# Fitting an antibody to the helices and strands of an ABM domain

How do you hold a surface that is greasy in one place and polar right beside it? This site posed that problem. Methionines, valines and alanines lay among charged side chains, glutamines and backbone groups, and any polar atom that a binder took out of water would need a new partner.

The target was an ABM domain-containing protein from Roseobacter: MGVSEPVAEVVTFRLATGVAPEEFLKAANGIAPFLRASGAVISRTLSVDADGLWTDHITWTSMSAAKTAAQELMQRPEAMPMLKAIEEGSATMRHAPIMLTMD

We began with this antibody Fv: VH: EVKLEESGGGLVQPGGSMKLSCVASGFTGLYDEINWVRQSPEKGLEWVAEIEIFLNNPVTYYAESVKGRFTISSDKSKRSVYLQMNNLRAEDTGIYFCSLSNIETNYWGQGTLVTVSS VL: QAVVTQESALTTSPGETVTLTCRSSTGAVSLGNDANWVQEKPDHLFTGLIGGGNKRQPGVPARFSGSLIGDKAALTITGAQTDDEAIYFCALWYNFHTVFGGGTKLTVL

Everything I will say about binding comes from predicted structures and computed comparisons, with nothing measured. I will mark heavy-chain residues H: and light-chain residues L:, leaving target residues bare and numbering each chain sequentially.

In the starting model, H:Y31 lay against A70, Q71 and M93, while H:F54 and H:L55 covered neighboring nonpolar side chains. H:E33 formed a salt bridge with K67, and the light chain reached V3, M63 and P97. In each round, a script mutated the best design so far, which I will call the incumbent.

## 1. Heavy-chain CDR2 and CDR3

Grafting H:F54->H and H:E104->Q onto the starting design greatly loosened its predicted grip. H:F54 had nestled among V11, M74, A91, T92 and M93, whereas H:E104 had no steady partner. The variant could not be placed with confidence. Histidine is smaller and more polar, so it probably suited that largely nonpolar patch poorly. We kept the starting design.

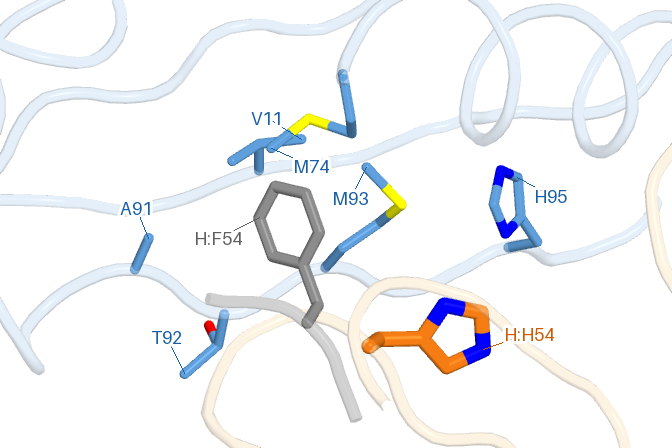
H:F54->H beside V11, M74, A91, T92 and M93, with the old side chain gray, the new one orange and target residues blue. These views use one predicted model apiece and draw its polar contacts as dashes; the discussion ignores those that don't recur across predictions.

## 2. A tyrosine, a leucine and two light-chain sites

H:Y31->S, H:L55->I, L:S30->G and L:F96->W together strongly disfavored predicted binding, and no reliable pose emerged. Serine removed the ring that had covered A70, Q71 and M93, and isoleucine reshaped a side chain resting on L83 and A91. L:S30 had touched V3, while L:F96 had only grazed H95 through P97. Losing the ring was a plausible cause, though not an isolated one.

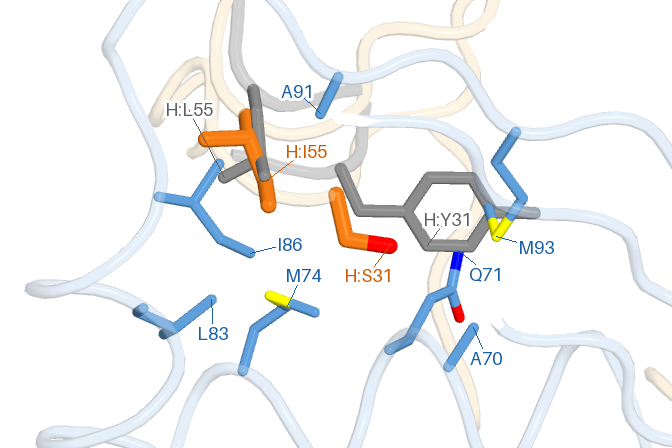
H:Y31->S and H:L55->I near A70, Q71, L83, A91 and M93.

## 3. Tryptophan at H:54

Next came H:F54->W with H:E104->Q. This binder was predicted to bind more weakly than the incumbent, again without a trustworthy pose. Notice that round 1 shared the glutamine and fell further. Tryptophan was therefore better tolerated than histidine, perhaps because it preserved more nonpolar surface against V11, M74 and M93. Whether tryptophan or glutamine caused the remaining loss stayed open.

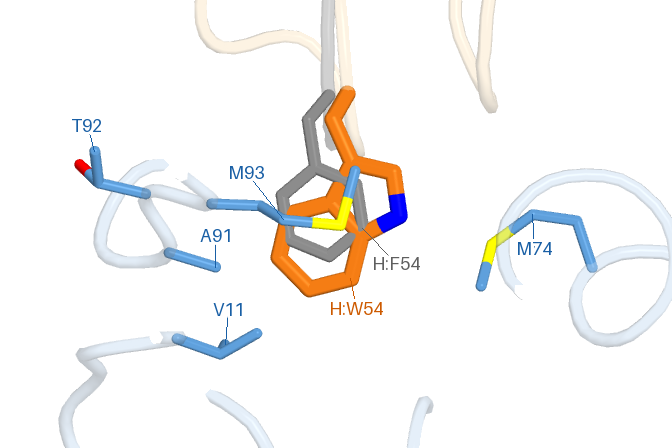
H:F54->W beside V11, M74, A91, T92 and M93.

## 4. Two acids and two glycines

Relative to the incumbent, H:E52->D, H:L55->E, L:G32->I and L:G52->L sharply weakened the predicted association. H:E52 had brushed K67, and the glycines had skimmed S4 and S64. With no dependable pose, I can only suggest that a carboxylate was unwelcome beside L83 and A91, or that bulky replacements for glycine crowded the interface. The starting design stayed.

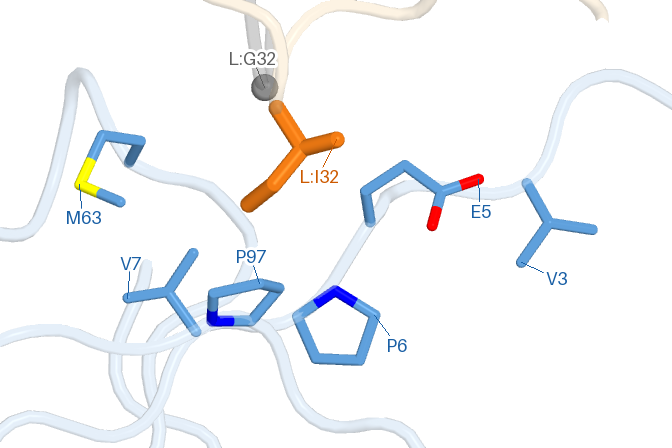
L:G32->I near V3, E5, P6, V7, M63 and P97.

## 5. Heavy-chain CDR1 and CDR3

Applied to the incumbent, H:L30->G and H:N102->H favored predicted binding, and both were carried forward. Glycine gave up most of the leucine's contact with M74, and histidine merely grazed Q71 and Q75.

So where did the gain come from? Possibly from the neighbors. H:I103 lost its packing against Q71 and Q75, but its backbone and that of H:S101 now hydrogen-bonded to Q71, while H:E104 bonded to T68. The loop seemed to have settled into a better polar fit with the helix, though neither mutation could claim that alone.

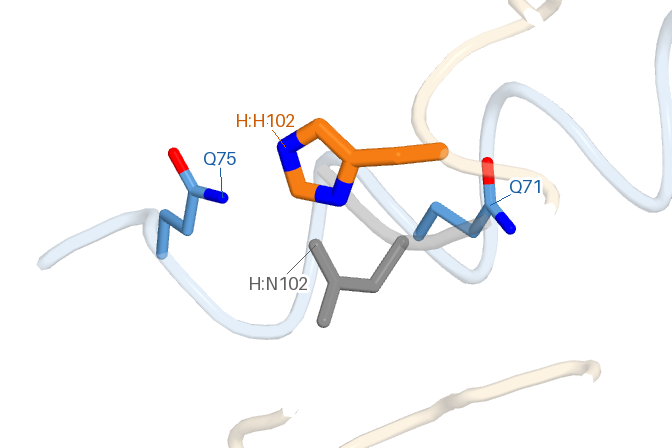
H:N102->H beside Q71 and Q75.

## 6. Moving an aromatic ring

Grafting H:G30->N, H:Y31->M, H:S101->Y and L:A28->L onto the new incumbent loosened its modelled grip. Methionine kept none of the steady contacts of H:Y31. The pose shifted, and H:F54 left V11, A91 and T92 for A70 and Q71, where the tyrosine had been. H:Y101 retained the backbone bond to Q71, while H:N30 and L:L28 only brushed M74 and M1. A new salt bridge from H:E52 to K67 apparently could not compensate, and we dropped the set.

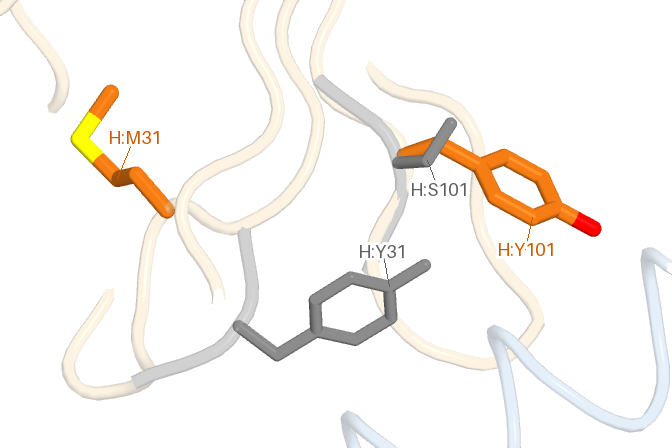
H:Y31->M and H:S101->Y, with the old binder laid onto the new pose and no target residue close enough to draw.

## 7. An asparagine and a serine

H:N57->S and H:S101->F had an essentially neutral influence on predicted binding. The shorter serine lost the hydrogen bond to the A91 backbone. Phenylalanine kept the backbone bond to Q71 and added packing against K67 and Q71, but H:E104 let go of T68. Gains and losses may simply have cancelled, and the incumbent remained.

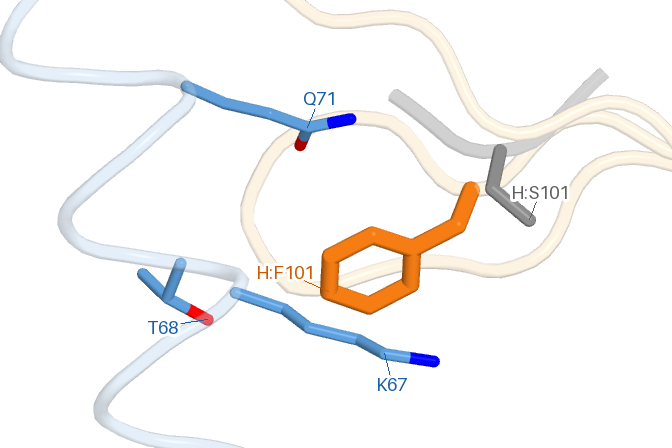
H:S101->F beside K67, T68 and Q71.

## 8. Polar substitutions in four loops

We then evaluated H:Y31->T, H:N57->Q, H:I103->Q and L:G52->E. This binder was expected to bind far more weakly, and its position was uncertain. Threonine could hardly have spanned A70, Q71 and M93 as tyrosine had, and the longer glutamine at H:57 may have overshot the A91 backbone. H:I103 had bonded to Q71 through its backbone, and L:G52 had barely reached S64, so their roles were harder to judge.

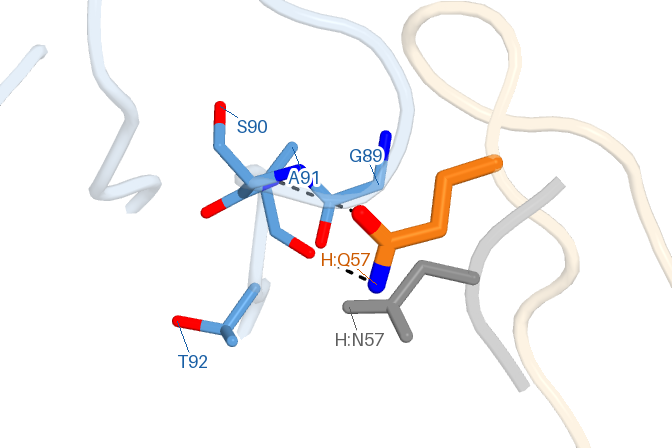
H:N57->Q beside G89, S90, A91 and T92.

## 9. The salt bridge and the CDR2 tip

Relative to the incumbent, H:E33->G, H:F54->L, H:L55->P and L:N95->D greatly weakened the computed association, leaving no credible pose. Glycine removed the charge that had paired with K67, leucine removed the ring over V11 and M93, and proline constrained the backbone near L83. L:N95 had only grazed P97. Any of the heavy-chain changes might have been enough.

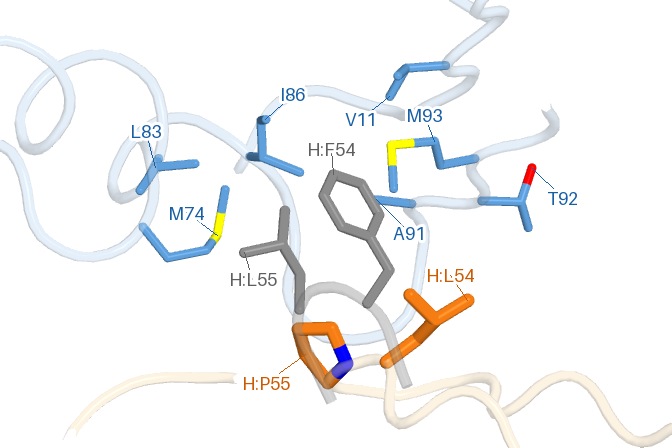
H:F54->L and H:L55->P near V11, M74, L83, A91 and M93, with the variant laid onto the earlier design's pose.

## 10. Smaller side chains at the CDR2 tip

Applied to the incumbent, H:G30->S, H:F54->A, H:L55->T and H:H102->N heavily disfavored predicted binding. The model found no convincing placement. H:G30 and H:H102 had touched the target only lightly, so I suspect the other pair: alanine and threonine offered much less nonpolar surface to V11, L83, A91 and M93. However, the set also undid both round 5 mutations.

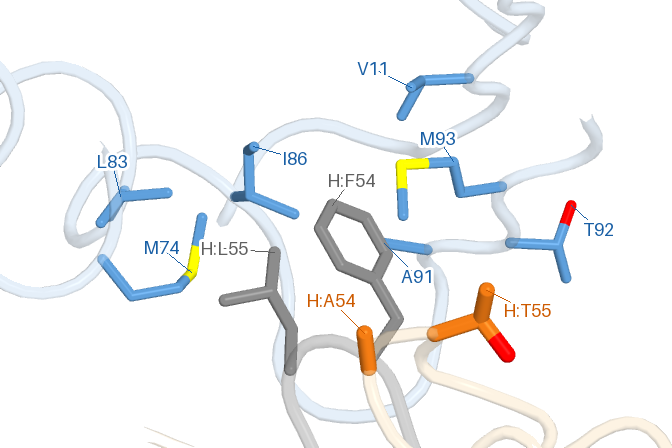
H:F54->A and H:L55->T near V11, M74, L83, A91 and M93, with the variant laid onto the earlier design's pose.

## 11. Phenylalanine at H:55

Grafting H:L55->F and H:I103->A onto the incumbent loosened its predicted hold. Phenylalanine kept L83 and A91 and also reached M74, alanine preserved the backbone bond to Q71, and H:E52 gained a salt bridge to K67. These contacts did not explain the decline. A fuller-looking interface was no guarantee of a better design, and we kept the round 5 incumbent.

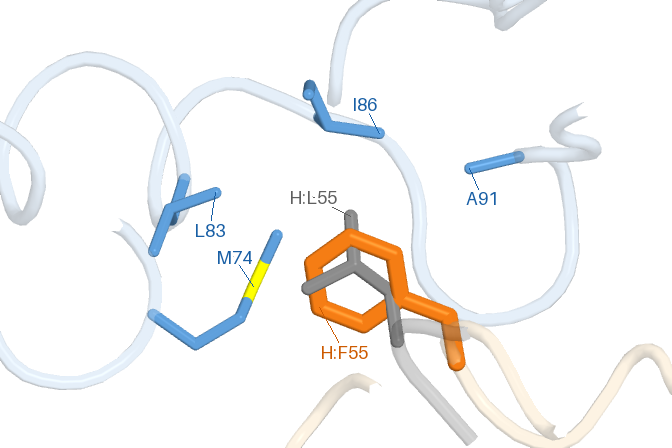
H:L55->F beside M74, L83, I86 and A91.

## 12. Redistributing charge

H:Y31->E, H:N56->R, H:H102->T and H:E104->L strongly disfavored binding in the prediction, which gave no secure pose. Glutamate put a charge where a ring had covered A70 and M93, and leucine could not reproduce the hydrogen bond from H:E104 to T68. H:N56 and H:H102 had made only glancing contacts. Every set that replaced H:Y31 had now lost ground, which suggested that the ring mattered.

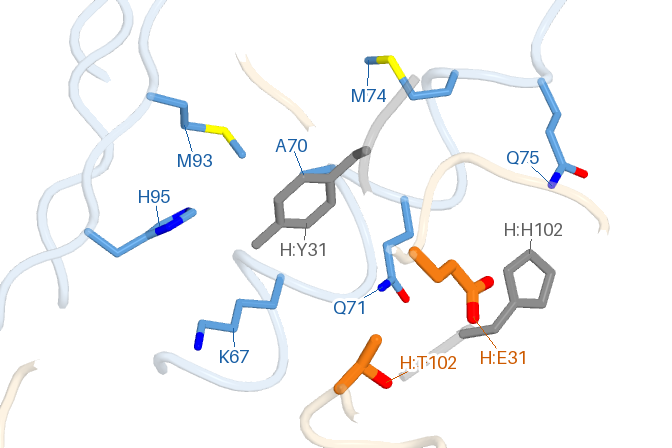
H:Y31->E and H:H102->T near K67, A70, Q71, Q75 and M93, with the variant laid onto the earlier design's pose.

## 13. An aspartate in each chain

We evaluated H:E33->D with L:N33->D. This binder was predicted to bind much more strongly, and it became the incumbent. H:D33 kept the salt bridge to K67 with a shorter side chain. L:D33 hydrogen-bonded to the V3 backbone, where asparagine had made no steady contact.

The pose also shifted. H:E50 joined in pairing with K67, H:E52 bonded to H95, and H:Y31 reached M74, although H:F54 lost T92. My reading is that the shorter acid let the lysine sit among the binder's carboxylates while the light chain caught the N-terminus, but the two mutations were never separated.

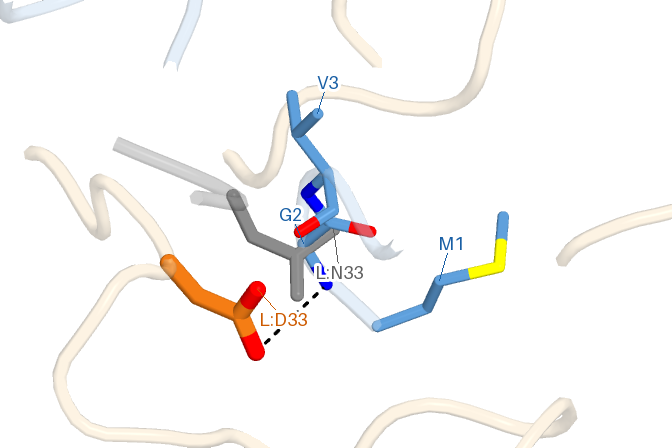
L:N33->D beside M1, G2 and V3, with the old binder laid onto the new pose.

## 14. Light-chain CDR1 and CDR2

Relative to the incumbent, L:L31->H and L:Q57->N did not appreciably alter the predicted association. Neither position had a steady target contact before or after, which probably explained the indifference. The pair was not adopted.

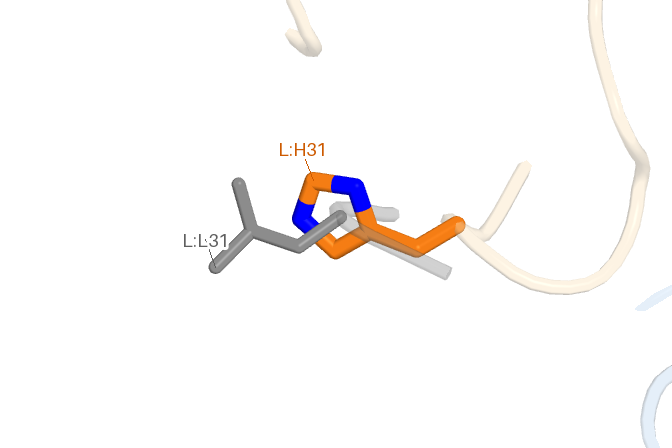
L:L31->H, with no target residue close enough to draw.

## 15. Changing charge along the strand and helix

Applied to the incumbent, H:N57->D, H:S101->N, H:E104->K and L:L31->H favored predicted binding, and all four were kept. H:N57 had hydrogen-bonded to A91 and T92. Aspartate engaged further along the strand, packing on T92, bonding to the M93 backbone and forming a salt bridge with R94.

On the helix, H:N101 restored a backbone bond to Q71 that had faded, and H:K104 lay against T68, where glutamate had only brushed Q71. H:E52 traded H95 for K67, while H:F54 lost V11 and H:Y31 lost M74. The pairing with R94 was an attractive explanation, though unproven. L:H31 still had no steady contact and was probably a passenger.

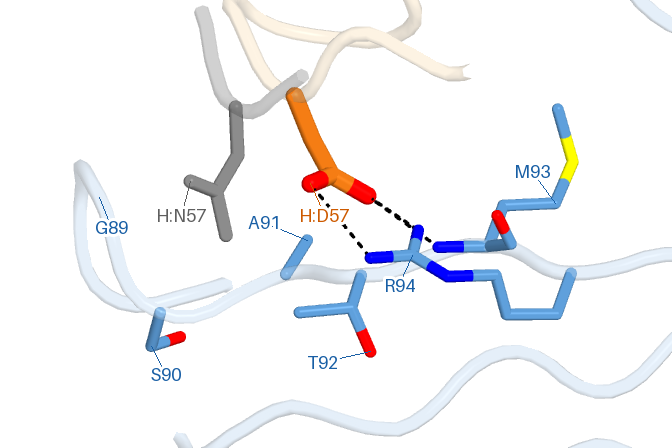
H:N57->D beside A91, T92, M93 and R94.

## 16. A glycine and a lysine

Grafting H:G29->S and L:K55->I onto the incumbent left its predicted grip about the same. Neither the old nor the new residues engaged the target steadily, so even removing a charge seemed to matter little there. The incumbent stayed.

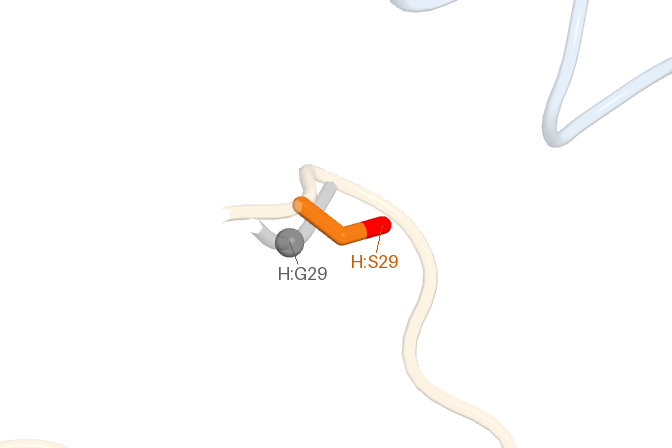
H:G29->S, with no target residue close enough to draw.

## What the predictions favored

The best design overall came from round 15, with a confidently modelled interface and far better predicted binding than the start. It carried H:L30->G, H:E33->D, H:N57->D, H:S101->N, H:N102->H, H:E104->K, L:L31->H and L:N33->D.

Its sequence was: VH: EVKLEESGGGLVQPGGSMKLSCVASGFTGGYDDINWVRQSPEKGLEWVAEIEIFLNDPVTYYAESVKGRFTISSDKSKRSVYLQMNNLRAEDTGIYFCSLNHIKTNYWGQGTLVTVSS VL: QAVVTQESALTTSPGETVTLTCRSSTGAVSHGDDANWVQEKPDHLFTGLIGGGNKRQPGVPARFSGSLIGDKAALTITGAQTDDEAIYFCALWYNFHTVFGGGTKLTVL

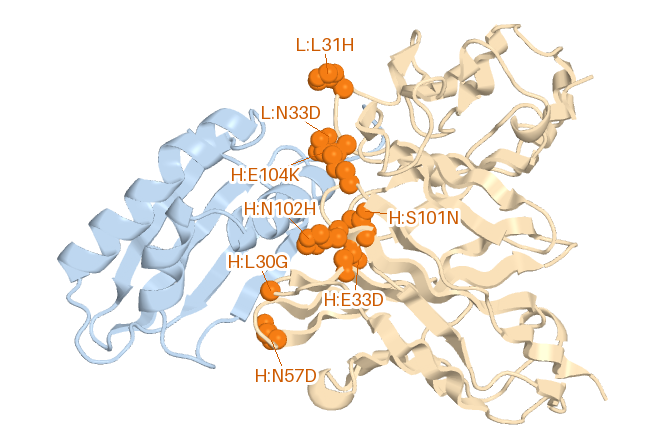
The whole final complex, with the target pale blue, the binder pale orange and side chains that differ from the start as orange spheres.

So what did this target want? The predictions favored acids facing its basic residues, with H:D33, H:E50 and H:E52 around K67, and H:D57 beside R94. Next to those, they favored tyrosine at H:31 over A70, Q71 and M93, phenylalanine at H:54 on M93, and leucine at H:55, which ended up on M74.

Along the helix, the favored arrangement offered Q71 backbone hydrogen bonds from H:101 and H:103, which survived several side-chain changes, and offered Q75 a polar partner in H:H102. The light chain gathered nonpolar residues around V3, although the L:D33 bond there did not persist. L:W93 lay against S64 and K67, L:N95 bonded to the backbones of E5 and M63, and L:F96 covered V7 and H95 through P97.

Since the mutations always came in groups, these preferences are inferences. With that caution, the predictions argued against removing the acid at H:33 or putting small or polar residues at H:31, H:54 and H:55, and they showed no reward for extra bulk at the latter two. They favored keeping that nonpolar patch intact and matching the charges and backbone groups around it.